Refining a nanobody against the phosphocarrier protein HPr

A valine on a helix of HPr, a phosphocarrier protein from Lachnospiraceae, lies where the framework, CDR1 and CDR3 of our starting nanobody meet. Leucines surround it, and nearby loops carry acidic side chains. All structures and binding outcomes here are computed predictions, not laboratory measurements.

Target sequence: MVEGVARISNPTGLHARSASQFTHFTNKFKCKIHLVQDDVISNAKSILNVLVLGLEQGMDVTVRVDGPNEKNVLKEVINYIETLED

Starting nanobody: QVQLVESGGGLVQAGGSLRLSCAASGSISSALYLGWYRQAPGKQRELVAAIDSGGNPLYADSVKGRFTISRDNAKNTVYLQMNSLKPGDTAVYYCNLRRRYGLRVRSYWGQGTQVTVSS

Predicted structure:
Amino acid sequence: MVEGVARISNPTGLHARSASQFTHFTNKFKCKIHLVQDDVISNAKSILNVLVLGLEQGMDVTVRVDGPNEKNVLKEVINYIETLED
Amino acid sequence: QVQLVESGGGLVQAGGSLRLSCAASGSISSALYLGWYRQAPGKQRELVAAIDSGGNPLYADSVKGRFTISRDNAKNTVYLQMNSLKPGDTAVYYCNLRRRYGLRVRSYWGQGTQVTVSS
Repeated sequence: MVEGVARISNPTGLHARSASQFTHFTNKFKCKIHLVQDDVISNAKSILNVLVLGLEQGMDVTVRVDGPNEKNVLKEVINYIETLED
Repeated sequence: QVQLVESGGGLVQAGGSLRLSCAASGSISSALYLGWYRQAPGKQRELVAAIDSGGNPLYADSVKGRFTISRDNAKNTVYLQMNSLKPGDTAVYYCNLRRRYGLRVRSYWGQGTQVTVSS
């Protein structure tokens, strides 16, 4: 299990369309992927669990990855979040 | 800082209803999300329902159509109306409040209320 921090940079954050696209992306991996904010651990493969985090531009979120190739998967998920465009 | 106290749990027969309440020690009007989570024995805590500051609810698929979340900002209280209860709904239900502080978000949890659904 590995962790890293991603910063939300796009103006609309991880809401609606971007949350849906993010969960399509995360579902490509066999790893368990969670977003952690404070002490709330949310399944990053579930659009409901991503939406309730309320992730907006400028916020940090911890990405937790557990499974095959977890170090590379972590890098890919962080990069995806940090390069989101509206 | 913010204390949450759940109430309204209990023992109920399958098909029955319960209404959970969560009283906050401070204002809930500006909370990003208020939500209900549940944890059954031997399982991980799972999100059941959430409601944002505009009153827009979100529900887990397993409770959609049976549970209703609502908020009363004047009373600093969030509710979960649970209808058509099933034995699989047996769990400790936890209230959660998420509040924004600049670019950080803090979560606050209640201590939980037991819901037991008998067949």

Numbering runs sequentially along each chain, not by an antibody scheme. Binder Tyr33 in CDR1 and framework residues Leu47 and Leu58 cover the target's helical patch of Leu48, Leu51 and Val52. CDR3 reaches across the target from Gln37 and Asp38 to Glu56 and Met59. Each mutant is built on, and compared with, the best design so far, called the reference.

1. Changing arginine 98 to lysine and leucine 103 to isoleucine is expected to weaken binding greatly. In the reference CDR3, Arg98 hydrogen-bonds to target Gln37 and the backbone of Val52 and Leu53, while Leu103 rests on target Gly58. Lysine keeps the charge but lacks arginine's broad array of hydrogen-bond donors. That may matter, but the mutant cannot be placed reliably, and neither change is isolated.

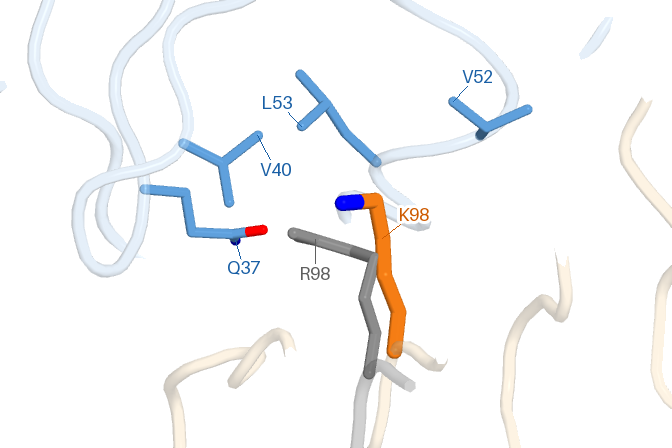
Arginine 98 to lysine is shown with the old side chain gray, the new one orange, and target Gln37, Val40, Val52 and Leu53 blue. Here and below, any dashes link polar atoms that lie close in one sampled model; the description keeps to bonds found in a majority of the models.

2. With leucine 58 to glutamate and arginine 100 to alanine, predicted binding worsens sharply. No dependable complex emerges. Binder Leu58 normally lies against target Leu48, and Arg100 in CDR3 forms a salt bridge with target Glu56. Putting charge beside a hydrophobic patch or deleting the ion pair could each be costly.

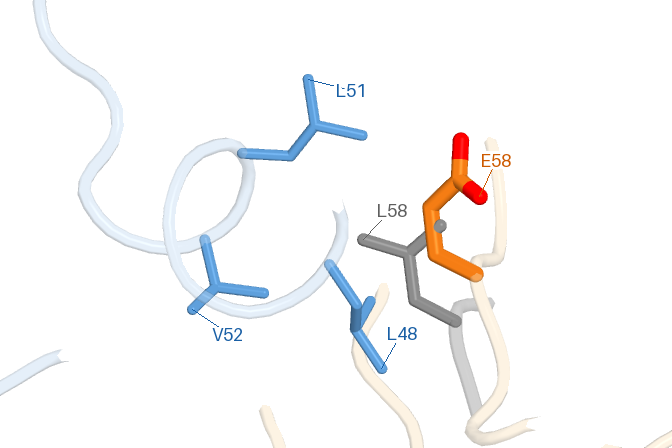
Leucine 58 to glutamate is shown beside target Leu48, Leu51 and Val52.

3. In the computational screen, asparagine 96 to tyrosine with arginine 98 to leucine is predicted to weaken binding. Tyr96, in CDR3, hydrogen-bonds to the backbone of target Val52, whereas Leu98 touches Val52 and Gly54 without arginine's polar bonds. The binder shifts, gaining framework contacts with target Val40, Ile41 and Arg64 but losing the Glu56 salt bridge. The gains apparently do not cover the losses.

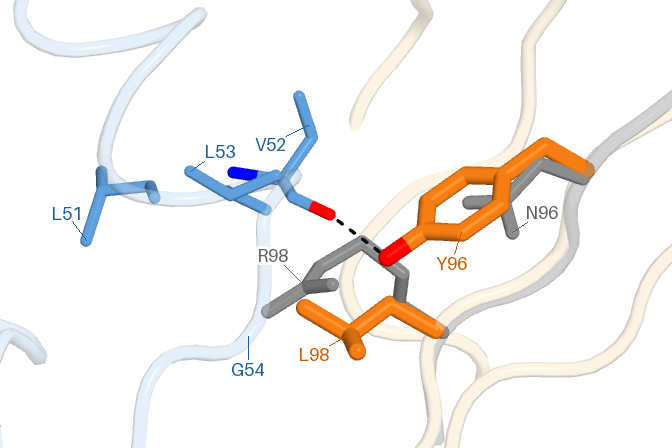
Arginine 98 to leucine and asparagine 96 to tyrosine appear near target Leu51 to Gly54, with the old binder laid onto the new pose.

4. The binder bearing arginine 98 to tyrosine is modelled to engage the target far less tightly than the reference does. Its placement is uncertain, but this lone change does implicate position 98. A rigid, neutral ring probably cannot reproduce arginine's bonds to target Gln37 and the helix backbone.

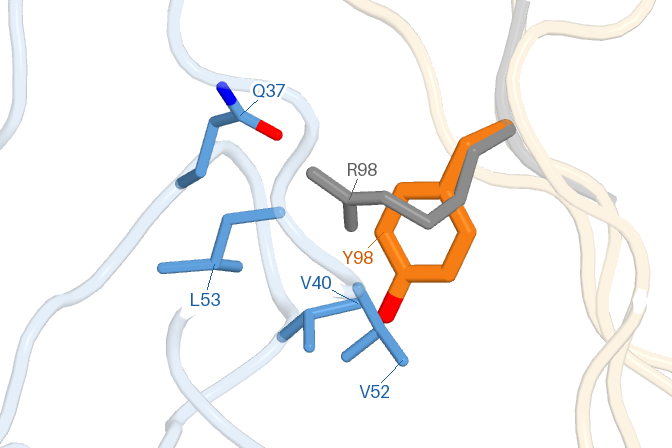
Arginine 98 to tyrosine is laid onto the earlier pose, beside target Gln37, Val40, Val52 and Leu53.

5. The serine 107 to tryptophan mutant is predicted to engage the target about as strongly as the reference. This CDR3 position keeps its backbone hydrogen bond to target Asp38, and the indole bonds to Gln37 and covers Val40 and Leu53. Binder Arg98 gives up those same contacts, suggesting an exchange with no net gain. The change is not kept.

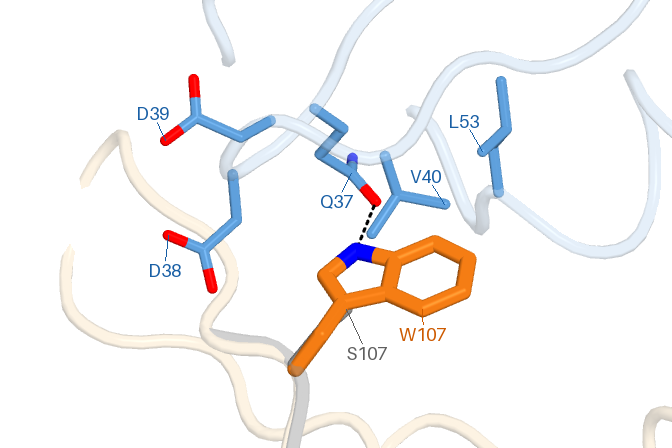
Serine 107 to tryptophan is shown with target Gln37 to Val40 and Leu53.

6. The mutant combining arginine 100 to asparagine and serine 107 to arginine shows much poorer predicted binding. Asparagine cannot maintain the salt bridge to target Glu56. An arginine near target Asp38 and Asp39 might seem attractive, but without a trustworthy bound structure its role is unknown.

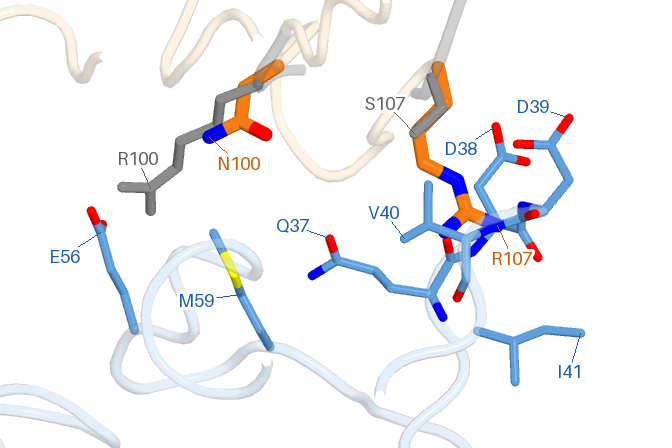
Serine 107 to arginine and arginine 100 to asparagine are laid onto the earlier pose, near target Asp38, Asp39, Glu56 and Met59.

7. Changing tyrosine 33 to histidine and serine 107 to threonine is expected to weaken binding. His33 leaves target Leu51 and bonds to the Val52 backbone, while binder Arg98 loses its own bond there. Thr107 adds a hydrogen bond to target Asp38 and touches Val40. Disturbance at the helix may outweigh these additions, although the two effects cannot be separated.

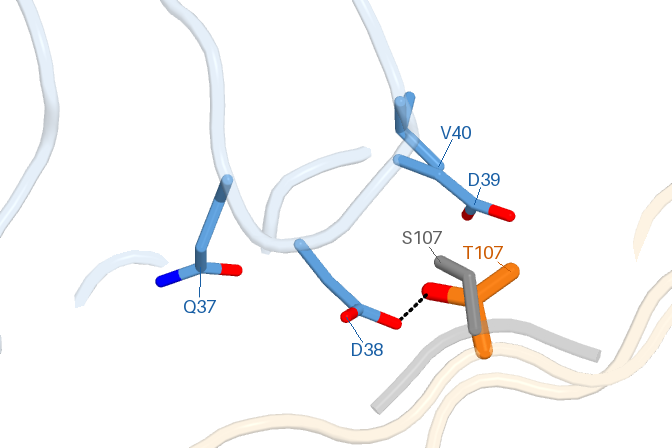
Serine 107 to threonine is shown beside target Gln37 to Val40.

8. With arginine 106 to histidine, predicted binding holds about level. Either side chain only grazes target Asp38, so this CDR3 charge seems to contribute little. The starting design remains the reference.

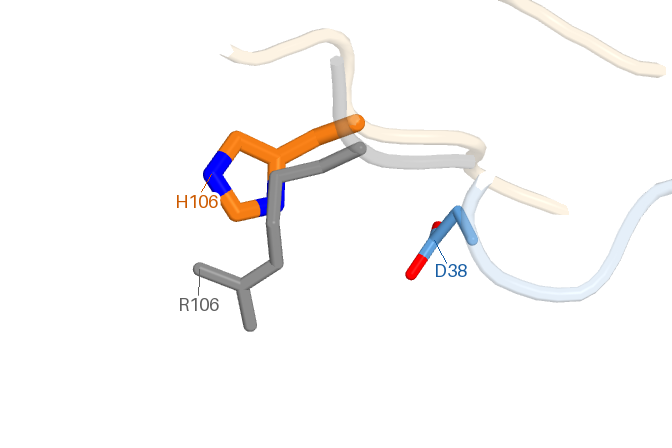
Arginine 106 to histidine is shown near target Asp38.

9. In the screen, valine 105 to arginine with serine 107 to tyrosine is predicted to weaken binding severely. Val105 in the reference CDR3 sits against target Gln37 and Met59. Two large side chains so close together may crowd the interface, but there is no reliable model to confirm this.

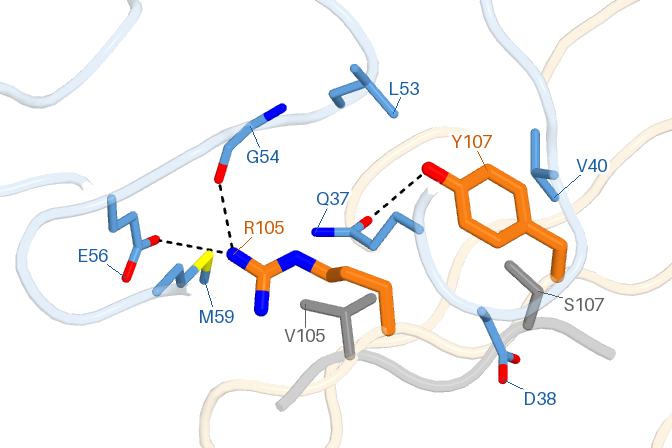
Valine 105 to arginine and serine 107 to tyrosine appear with target Gln37, Asp38, Val40 and Met59.

10. The binder bearing arginine 100 to asparagine and arginine 106 to asparagine is computed to bind less tightly than the reference. Asn100 scarcely reaches target Glu56 and Met59, and the salt bridge disappears. Position 106 stays marginal, so losing Arg100 is the likelier cause.

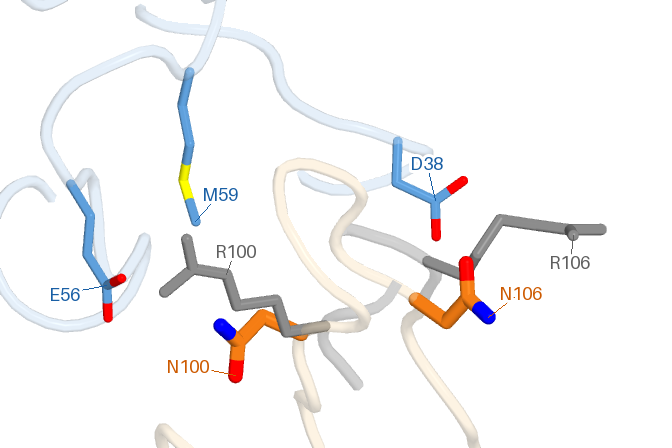
Arginine 100 to asparagine and arginine 106 to asparagine appear with target Asp38, Glu56 and Met59.

11. The mutant with leucine 103 to isoleucine and valine 105 to serine is predicted to engage the target more strongly than the reference. Position 103 moves from target Gly58 to Asp60, where it packs and forms a backbone-to-backbone hydrogen bond. Ser105 makes little contact. Binder Arg100 gains a bond to the target Gln57 backbone, and binder Tyr33 and Leu58 reach Gly54 and Leu51 respectively, although Arg98 loses its bonds to Gln37 and Val52. The pair may let CDR3 settle more favorably against the target strand. Both changes enter the new reference.

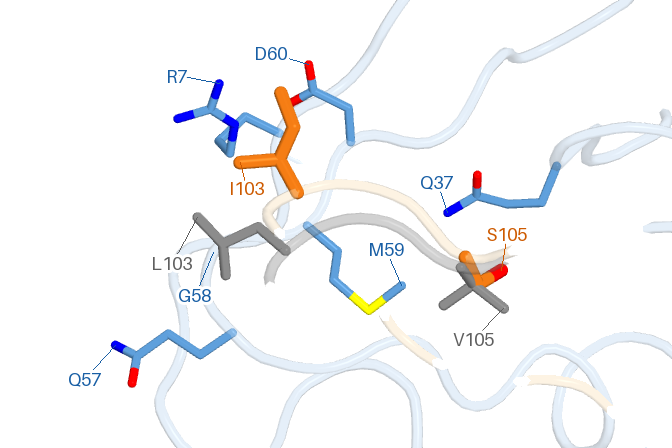
Leucine 103 to isoleucine and valine 105 to serine appear with target Gln37 and Gln57 to Asp60.

12. The tyrosine 33 to phenylalanine mutant shows roughly unchanged predicted binding. The ring still covers target Leu51, Val52 and Gly54, so the hydroxyl seems dispensable. Binder Ser107 and Trp109 lose their bonds to target Asp38 and Asp39, at no evident cost. Tyrosine stays.

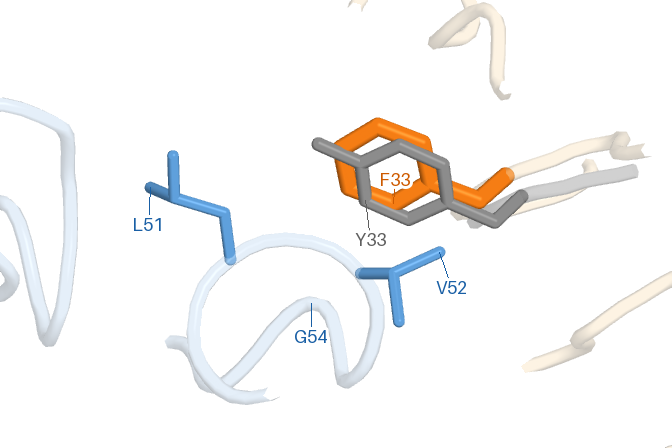
Tyrosine 33 to phenylalanine is shown against target Leu51, Val52 and Gly54.

13. Changing leucine 32 to serine and arginine 100 to isoleucine is expected to weaken binding greatly. Leu32 in CDR1 leans on target Glu56, whereas serine has no steady partner. Ile100 touches target Gly54 but supplies neither the salt bridge nor the Gln57 bond. Other contacts rearrange, yet releasing Glu56 from both residues plausibly explains the drop.

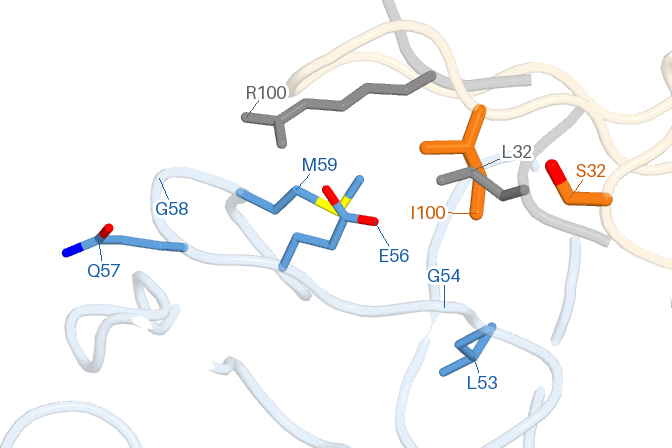
Arginine 100 to isoleucine and leucine 32 to serine appear with target Gly54, Glu56, Gln57 and Met59.

14. With leucine 32 to asparagine and isoleucine 103 to leucine, predicted binding worsens. Asn32 lets go of target Glu56, and Leu103 returns to Gly58, abandoning the backbone bond with Asp60. Binder Arg100 also loses its Gln57 bond. Isoleucine's branch near the backbone may help shape this loop, although the change at position 32 could equally be responsible.

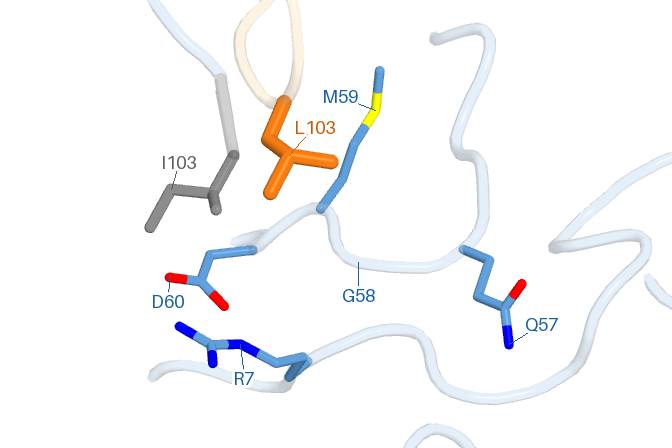
Isoleucine 103 to leucine is shown with target Arg7 and Gln57 to Asp60.

15. In the screen, serine 107 to asparagine is predicted to strengthen binding greatly. Asn107 retains the backbone bond to target Asp38, adds hydrogen bonds to Asp39 and the Gln37 backbone, and rests on Val40. Binder Arg98 leaves Val40 and recovers its bond to the Val52 backbone. A compact amide appears to have the reach and polarity this acidic loop needs. This mutant becomes the reference.

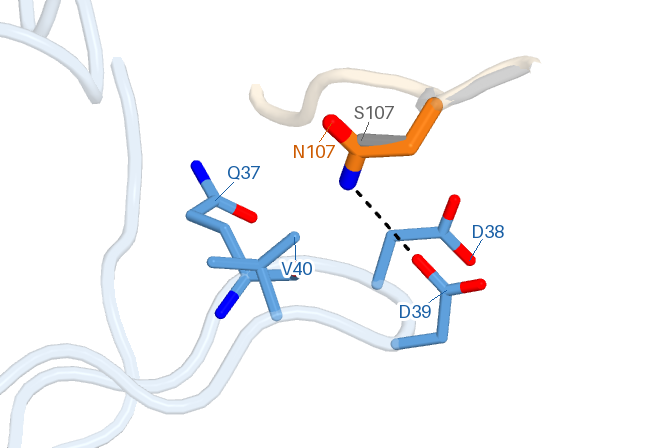
Serine 107 to asparagine is shown beside target Gln37 to Val40.

16. The binder bearing tyrosine 33 to asparagine is modelled to engage the target about as tightly as the reference. Ring contacts with target Leu51, Val52 and Gly54 give way to a hydrogen bond with the Val52 backbone, and binder Ser105 gains one to target Gln37. Polar bonds may offset the lost packing. The change is not kept.

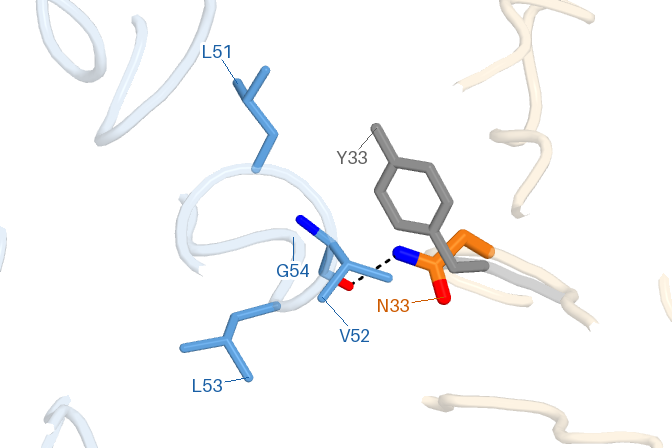
Tyrosine 33 to asparagine is shown with target Leu51 to Gly54.

The best design overall is mutant 15, carrying leucine 103 to isoleucine, valine 105 to serine and serine 107 to asparagine. It is predicted to bind far better than the start, and its interface is modelled with confidence.

Final nanobody: QVQLVESGGGLVQAGGSLRLSCAASGSISSALYLGWYRQAPGKQRELVAAIDSGGNPLYADSVKGRFTISRDNAKNTVYLQMNSLKPGDTAVYYCNLRRRYGIRSRNYWGQGTQVTVSS

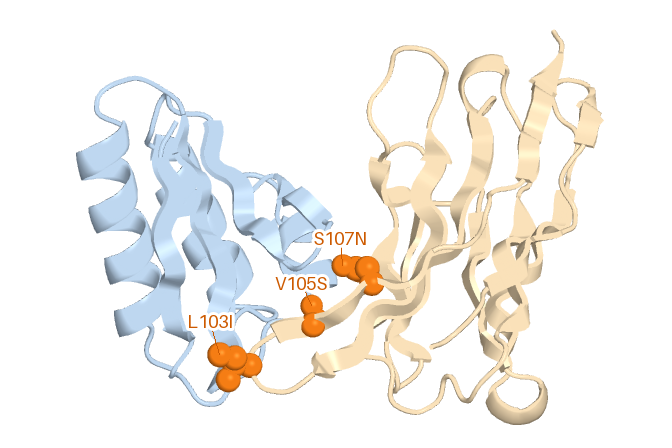
The final complex shows the target in pale blue and the binder in pale orange, with side chains that differ from the start as orange spheres.

The predictions favor a binder whose CDR3 reads the target's backbone and acidic groups. That means arginine at 98 for the helix backbone at Val52, arginine at 100 for Glu56 and Gln57, and asparagine at 107 for Gln37 to Val40, the clearest gain from a single change. Isoleucine at 103 together with serine at 105 supports backbone pairing with target Asp60, beside which binder Arg104 bonds to target Thr62.

Around this core, binder Leu47 and Leu58 cover the hydrophobic helix, Leu32 meets target Glu56, and Trp109 bonds to target Asp39, though none is tested alone. Binder position 33 tolerates phenylalanine or asparagine, and 106 tolerates histidine. The predictions disfavor replacing Arg98 or Arg100. On the weaker evidence of paired changes, they also argue against an acid at binder position 58, small polar residues at 32, and bulky side chains at 105 and 107 together.